Shaping an antibody interface against a LuxR-related regulator

A cysteine, lying among methionine, leucine and tyrosine side chains, marks a hydrophobic corner of an otherwise largely polar site on the LuxR C-terminal-related transcriptional regulator of Armatimonas sp. The site continues across a short serine-containing loop and a helix bearing both acidic and basic residues. The binder is an antibody Fv. All structures and binding effects described here are computed, and none has been measured.

Target sequence: MSEVTKFELMPCLKALLDCCIEKGTTDTHVLAESLSLSEETVDTYWKRIKATLGIQKRHEAVRLVREGRILSKYSAKPGGGVKAKAFRATKVSHFLGLAA

Starting Fv: VH: EVQLQQSGAELVKPGASVKLSCTASGFTFNDNETHWVKQRPEQGLEWIGRILTNLEEIKYDPKFQGKATITADTSSNAAYLQLSSLTSEDTAVYFCARPGRSYYYWGQGTLVTVSS VL: DIVLTQSPASLAVSLGQRATISCRASESPDDEDPIYLHWYQQKPGQPPKLLIYRVSNLESGIPTRFSGSGSRTDFTLTINPVEADDVATYYCQQSLDGVMAFGGGTKLEIK

Modelled complex:
């Protein structure tokens, strides 16, 4: 009858953890590719997850998701859970001229 | 094609405020992250701050606290930099940058000239 | 926050010779994380142009005479051989935990 501690994570962080379960890995490169995120952003997300959950290893967060202990923040709020518009990946170098 | 289009050059008087924009198109990355960088004439690059919309986080370099205000509008794929209480020290080119797979994409820069 | 110390501030090199630019970081990322250290070239009136990303990867369209190396907190950009088109200011930039840091820049000139 112990209460089970639950955590709230921002939707993007919860999505990262759900992707870990879907892909069977916590690897930054795989997650970045799957979510269309930069690898730097994935690593930033892991730091926020670890800080929010008070953990040190990525697999601990995945375990908490499997145990049903992670909730997505704003999921029930009107308009608050809308994801930002998706951006397409590209490798085009992006220089525009400057006025001298 | 990936583009970061910045608003046009500004000529403003000391003490005024200005709001610069950076609009993204052709991005398929879901980061929703925008950095702002200042470069005074013939000077180096200075990081002003960034907004991480997905995390609802904004961070500024301490030098720009109170000077700069960064906002974003994800529905229009835009980020904004507002500069307040302008002085001649604020005359610079202002760049926006957003992450791609392995490095950042940069806007063309916006020249702000503060002149009496 | 991470700080980058770039040296030298200016460098004069003869055509055909080697230029070496150093960048030192005040901290290193966690062992699990890649090092997001990049090198840019900037000419007057232009935005920074990416040369090298993540320490040693040459950006598409950049000549192979540019190379990057280093590890942990010590990084180097090498230009060999130096050509007239390389007259510019060079910056290292590292991202860590959502913060961008820039080196102070190195002006390269031909002597």

Binder residues carry H: or L: for the heavy or light chain, and target residues have no prefix. Numbering is sequential along each chain. Each design is built on, and compared with, the best so far, called the incumbent.

Design 1 is H:F27Q/H:Y103V/L:D33E. Neither heavy-chain residue has a stable target contact, while L:D33 pairs with R58 but lies against the like-charged D43. The design is predicted to improve binding and becomes the incumbent. In a shifted pose, L:E33 forms a salt bridge with K47, and L:D97 switches from R48 to K47. The longer acid may ease repulsion from D43, although its effect cannot be separated from the others.

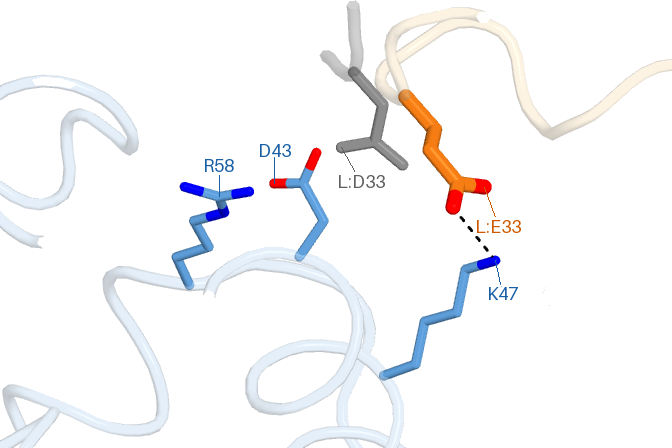
L:D33E is shown with D43, K47 and R58, with the old side chain gray, the new one orange and target residues blue. The close-ups each come from a single predicted structure, whose polar contacts are dashed; the text goes by what most predictions agree on, which may be fewer bonds.

Design 2, H:L52D/H:R101H/L:P34H, alters peripheral positions: H:L52 grazes R48, L:P34 grazes D43, and H:R101 has no regular partner. The calculation disfavors it. L:H34 meets T28 and hydrogen-bonds to D43, but the bond from H:E33 to T41 and the contact of H:L55 with M10 disappear, and L:E33 trades K47 for R58. The gains apparently fail to offset the rearrangement.

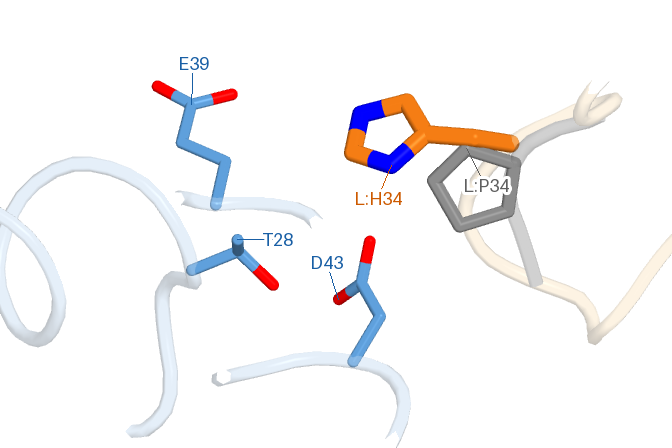
L:P34H is shown with T28, E39 and D43, the old binder overlaid on the new pose.

In design 3, H:F29N/H:N54G/H:Y104G, the original H:F29 rests on L37, H:N54 touches C12 and hydrogen-bonds to Y45, and H:Y104 bonds to E40. Binding is predicted to be greatly impaired. The replacements make glancing contacts at most, and H:N30 loses its hold on L35 and S36. Removing two side chains and shrinking another probably leaves the pose poorly supported.

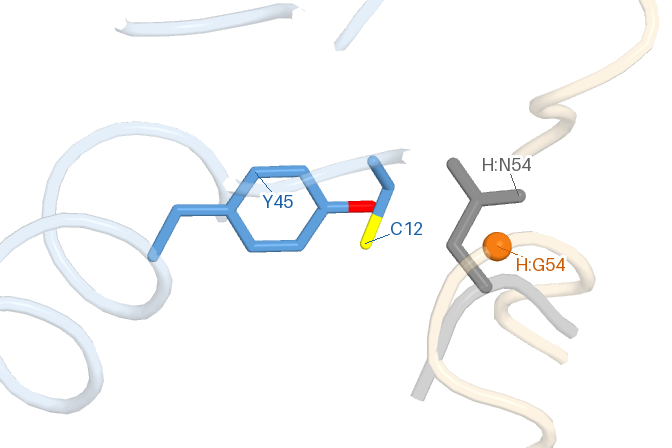
H:N54G is shown with C12 and Y45, the old binder overlaid on the new pose.

Design 4, H:F29S/H:P99Q/L:P34H, replaces the phenylalanine on L37, a heavy-chain proline that brushes S38 and T41, and the light-chain proline near D43. It is favored by the calculation, and all three substitutions pass into the incumbent. H:S29 and L:H34 hardly reach the target, but H:Q99 and H:D31 now lie against S38, and H:I58 meets V92. H:R101 settles along S36, pairing with E33 and bonding to the L37 backbone. Closer enclosure of this loop plausibly outweighs the lost links of H:E33 to T41, H:Y104 to E40 and L:E33 to K47.

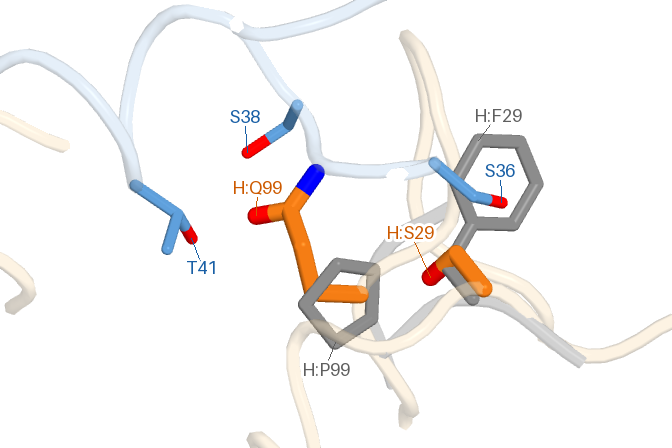
H:P99Q and H:F29S are shown with S36, S38 and T41, the old binder overlaid on the new pose.

Design 5 introduces H:D31M/H:I51Q/H:L55Y. H:D31 hydrogen-bonds to S38 and T41, H:I51 skims T90, and H:L55 nestles among M10, C12, L13 and Y45. The calculation strongly disfavors the design and yields no reliable pose. Methionine cannot reproduce the aspartate's bonds, and tyrosine may be too bulky for the leucine's place, so either could be responsible.

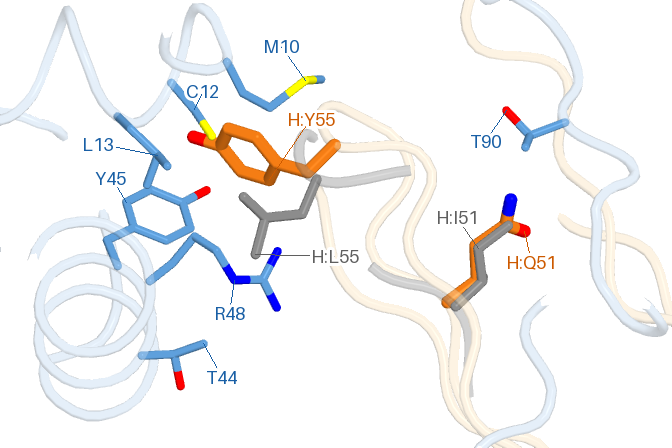
H:L55Y and H:I51Q are overlaid on the earlier pose near M10, C12, L13, Y45 and T90.

Design 6, H:N30H/H:R101W/L:R54L, changes the asparagine bonded to the L35 and S36 backbone and the arginines paired with E33 and E39, respectively. A large impairment of binding is predicted. H:H30 keeps the main-chain bond to S36 but loses L35, H:W101 only skims the loop, and L:L54 has no lasting contact. Losing both salt bridges is a likely part of the cost.

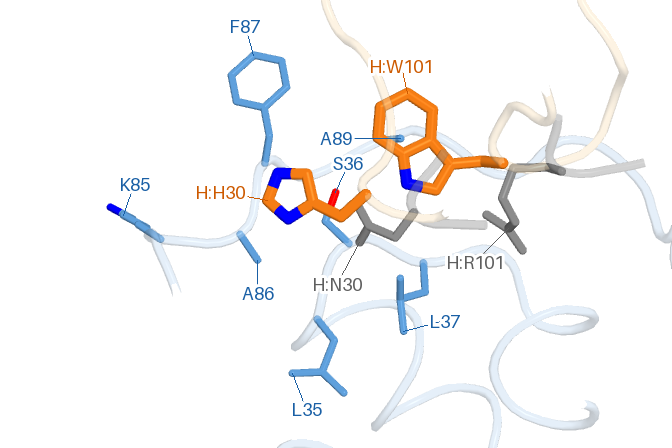
H:R101W and H:N30H are shown with L35, S36 and L37, the old binder overlaid on the new pose.

Design 7 carries H:S29R/H:E56D/H:R101E. H:S29 grazes S36, H:E56 lies against M10 and F87 while bonding to Y74, and H:R101 pairs with E33. The combination is strongly disfavored by the calculation, and its placement is uncertain. Charge reversal at H:101 would set an acid beside E33, and the shorter H:D56 may fall short of Y74.

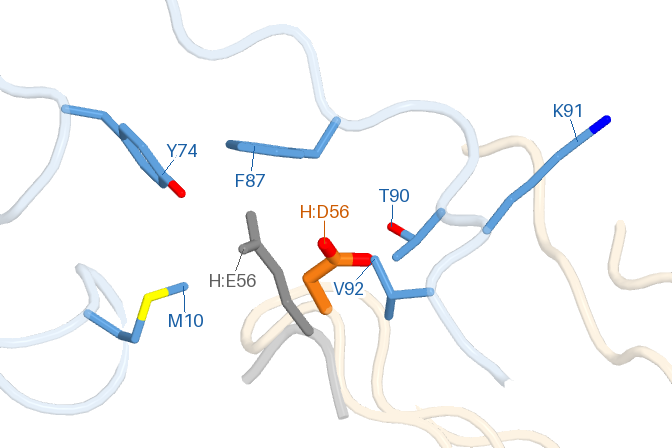
H:E56D is overlaid on the earlier pose near M10, Y74 and F87.

Design 8, H:N30F/H:N54G/H:E57D, replaces side chains that bond to the L35 backbone, Y45 and R48, respectively. It is predicted to impair binding severely, and no dependable complex emerges. Neither phenylalanine nor glycine can supply an amide's hydrogen bonds, and aspartate may be too short to preserve the R48 salt bridge.

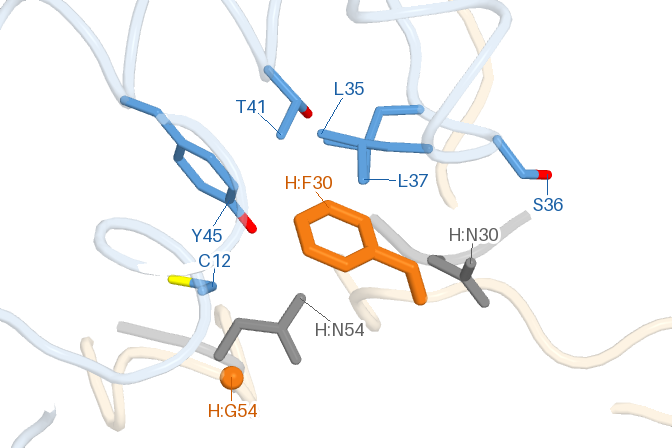
H:N30F and H:N54G are overlaid on the earlier pose near C12, L35, S36 and Y45.

Design 9, H:S29K/H:I51L/H:R101K, alters faint contacts with S36 and T90, along with the arginine spanning E33 and L37. The calculation disfavors it by a wide margin. H:K29 gains contact with S36, but H:K101 makes neither the salt bridge nor the backbone bond, and H:L51 has no stable partner. Positive charge alone seems unable to reproduce the reach and hydrogen bonding of a guanidinium group.

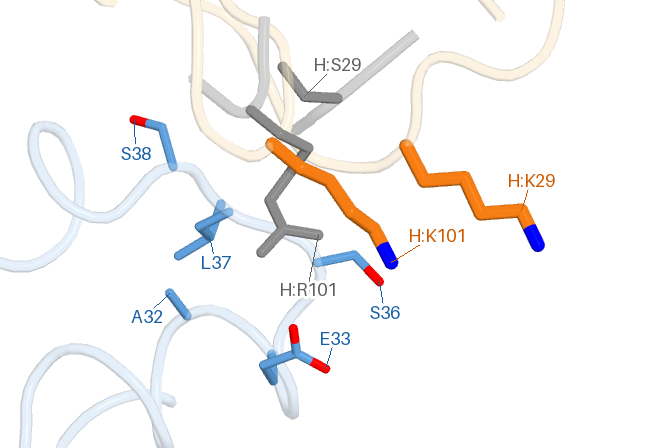
H:R101K and H:S29K are shown with E33, S36, L37 and S38.

Design 10 is H:E56G/H:R101H/L:L96D. It replaces the glutamate bonded to Y74, the same arginine, and a leucine with no regular target contact. Predicted binding is essentially unchanged, and the incumbent stays. H:G56 retains only glancing contacts, but H:H101 hydrogen-bonds to S36, L:D96 pairs with K47, L:E32 pairs with K50, and H:Y104 regains E40. These gains may balance the losses, which suggests that neither H:E56 nor H:R101 is indispensable.

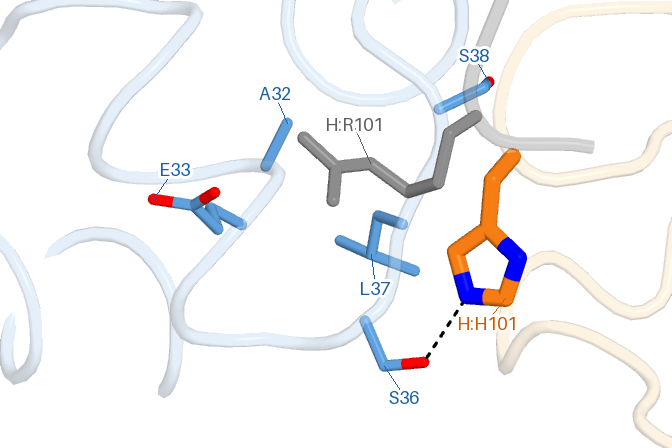
H:R101H is shown with A32, E33, S36, L37 and S38.

Design 11, H:D31Q/H:E56K/L:Y36R, changes the hydrogen-bond partners of S38 and T41, of Y74, and of D43. Predicted binding is sharply impaired, with no trustworthy pose to inspect. Glutamine may fit the aspartate's close network poorly, and the overall shift toward positive charge may suit a surface bearing K47, R48 and R58 badly.

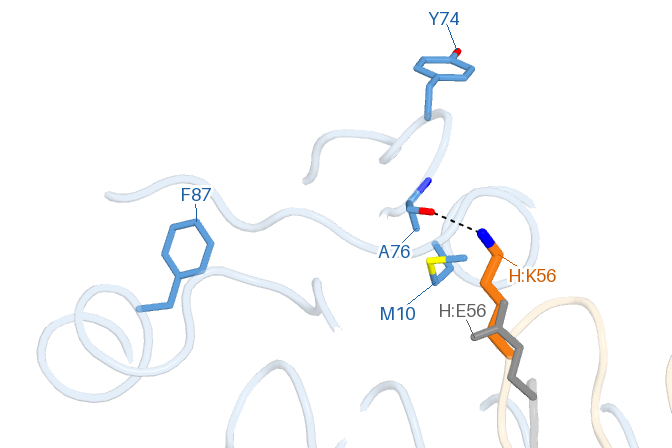
H:E56K is shown with M10, Y74, A76 and F87.

In design 12, H:N30F/H:N54G/H:R101S, the outgoing residues engage L35 and S36, C12 and Y45, and E33 and L37. The calculation strongly disfavors the result and cannot place the Fv with confidence. Serine lacks arginine's reach, and its introduction alongside the loss of both amides probably weakens several attachments at once.

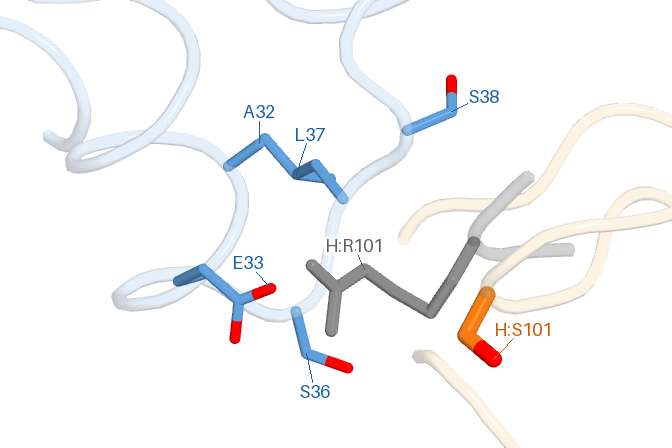
H:R101S is overlaid on the earlier pose near E33, S36 and L37.

Design 13 combines H:L55M/H:I58L/L:Y36I. H:L55 occupies the hydrophobic corner, H:I58 touches V92, and L:Y36 bonds to D43. The design is predicted to impair binding. H:M55 keeps C12, L13 and Y45 but exchanges M10 for R48, and H:L58 moves to A89 and T90. L:I36 cannot bond to D43, and L:D31 loses its salt bridge with K47. The cost may lie in these polar losses, the altered hydrophobic fit, or both.

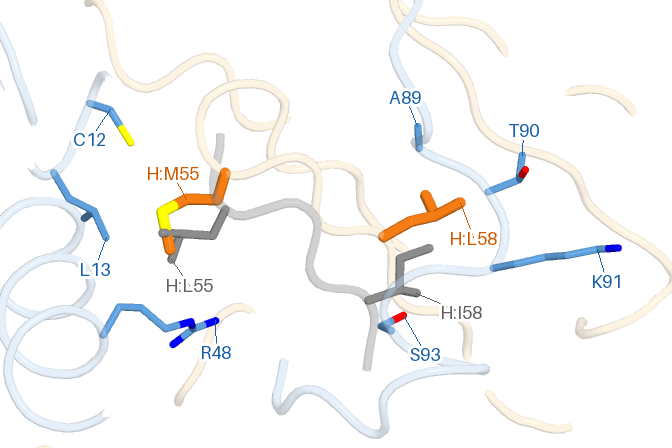
H:L55M and H:I58L are shown with C12, L13, R48, A89 and T90.

Design 14, H:S29Y/H:N54G/H:R101G, replaces the serine near S36, the asparagine bonded to Y45 and the arginine paired with E33. It is heavily disfavored by the calculation, and its pose is unresolved. The glycines remove contacting side chains and may also loosen CDR-H2 and CDR-H3.

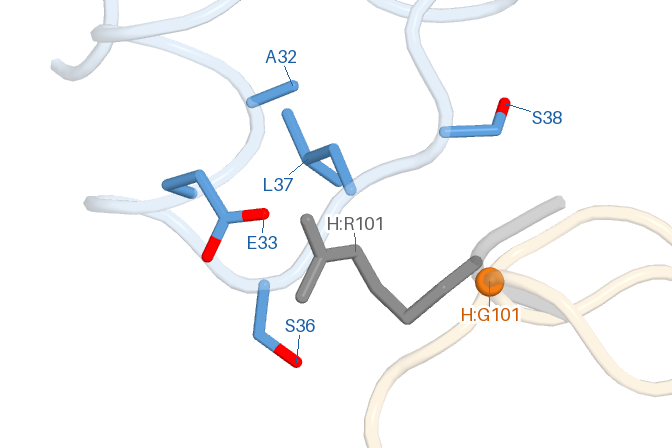
H:R101G is overlaid on the earlier pose near E33, S36 and L37.

Design 15, H:N30K/H:N54E/H:I58L, changes the asparagines bonded to L35 and Y45 and the isoleucine on V92. The model predicts greatly impaired binding and offers no credible arrangement of the complex. Long, charged side chains may be poor substitutes for compact amides, particularly a glutamate beside the hydrophobic C12.

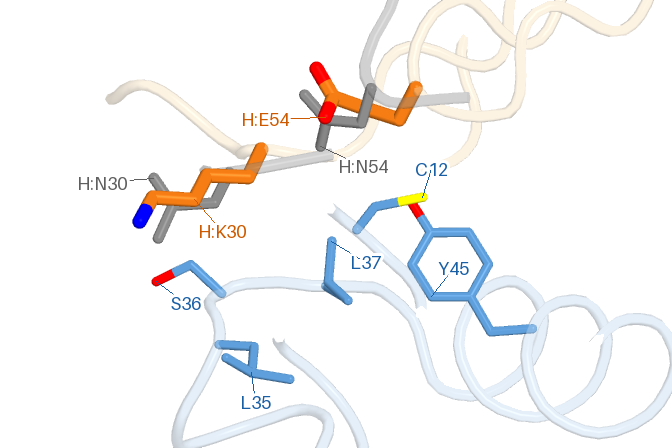
H:N30K and H:N54E are shown with C12, L35, S36 and Y45.

Design 16, H:N30T/H:Q99Y/H:R101H, alters residues that together contact the loop from L35 to S38. The calculation strongly disfavors it. H:T30 preserves both backbone bonds and H:Y99 lies against L37 and S38, but H:H101 disengages, and H:D31 gives up its bonds to S38 while gaining one to Y45. Since histidine at H:101 is accommodated in design 10, displacement of H:D31, perhaps by the bulky tyrosine, is a plausible explanation.

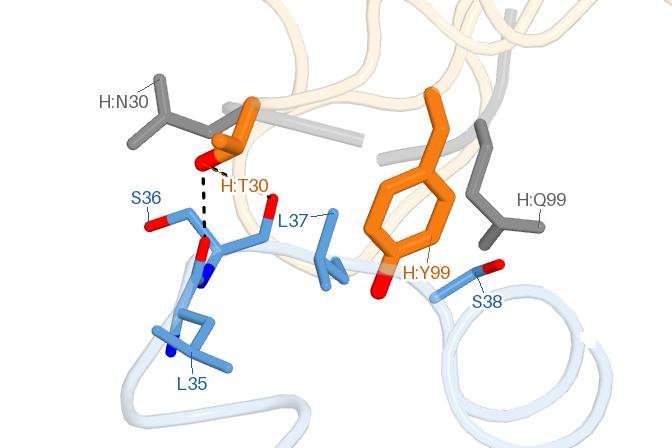
H:N30T and H:Q99Y are shown with L35, S36, L37 and S38, the old binder overlaid on the new pose.

Design 17 is H:D31N/H:E56Q/L:R54G. The two acids bond to S38 and T41 and to Y74, while the arginine pairs with E39. Binding is predicted to be greatly impaired, and the new contacts cannot be assigned. Asparagine keeps aspartate's size but turns an acceptor oxygen into a donor group, which could upset the S38 network, though the removal of the E39 salt bridge may matter as much.

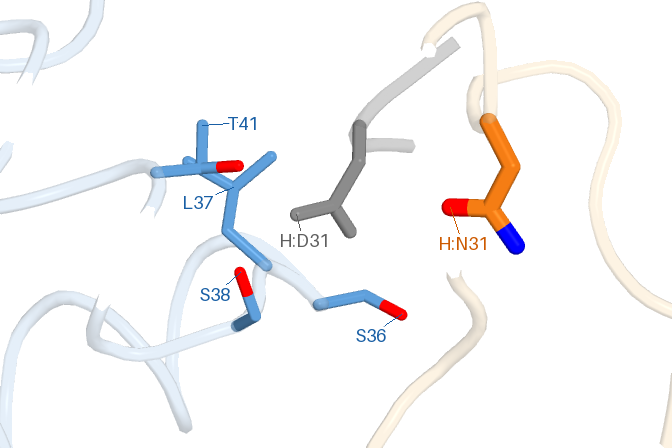
H:D31N is overlaid on the earlier pose near S36, L37, S38 and T41.

The best design overall is design 4, which carries H:F27Q/H:F29S/H:P99Q/H:Y103V/L:D33E/L:P34H. The calculation strongly favors it over the starting Fv and models its interface with confidence.

Final Fv: VH: EVQLQQSGAELVKPGASVKLSCTASGQTSNDNETHWVKQRPEQGLEWIGRILTNLEEIKYDPKFQGKATITADTSSNAAYLQLSSLTSEDTAVYFCARQGRSVYYWGQGTLVTVSS VL: DIVLTQSPASLAVSLGQRATISCRASESPDDEEHIYLHWYQQKPGQPPKLLIYRVSNLESGIPTRFSGSGSRTDFTLTINPVEADDVATYYCQQSLDGVMAFGGGTKLEIK

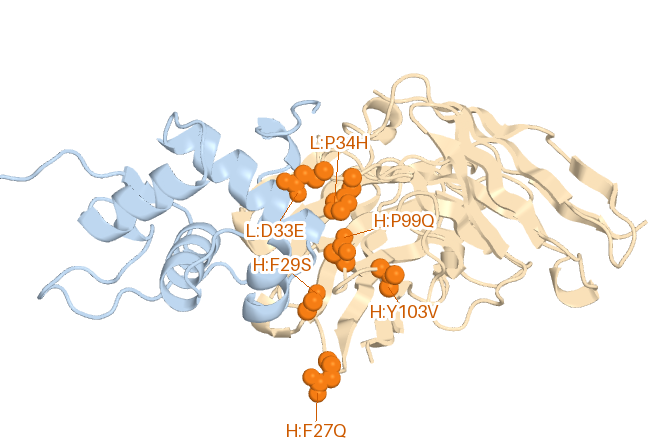
The final complex is shown with the target pale blue, the binder pale orange and side chains that differ from the start as orange spheres.

Because substitutions always come in groups, the preferences of single positions remain inferences. The predictions favor a binder that surrounds the L35 to S38 loop with polar groups: a compact hydrogen-bonding residue at H:30, aspartate at H:31 for S38 and T41, glutamine at H:99, and arginine at H:101 for E33 and the L37 backbone. At the cysteine corner they favor asparagine at H:54 and leucine at H:55, with H:E57 paired to R48 and H:I58 against V92. From the light chain they favor acids facing K47 and R58, arginine at L:54 facing E39, and tyrosine at L:36 for D43.

The predictions disfavor combinations that replace H:D31 or H:N54, put large aromatic side chains at H:30, H:55, H:99 or H:101, or remove L:Y36 or L:R54. Even conservative exchanges warrant caution, and the loss of H:E56 and H:R101 from this interface is tolerated only in a design that gains other polar contacts.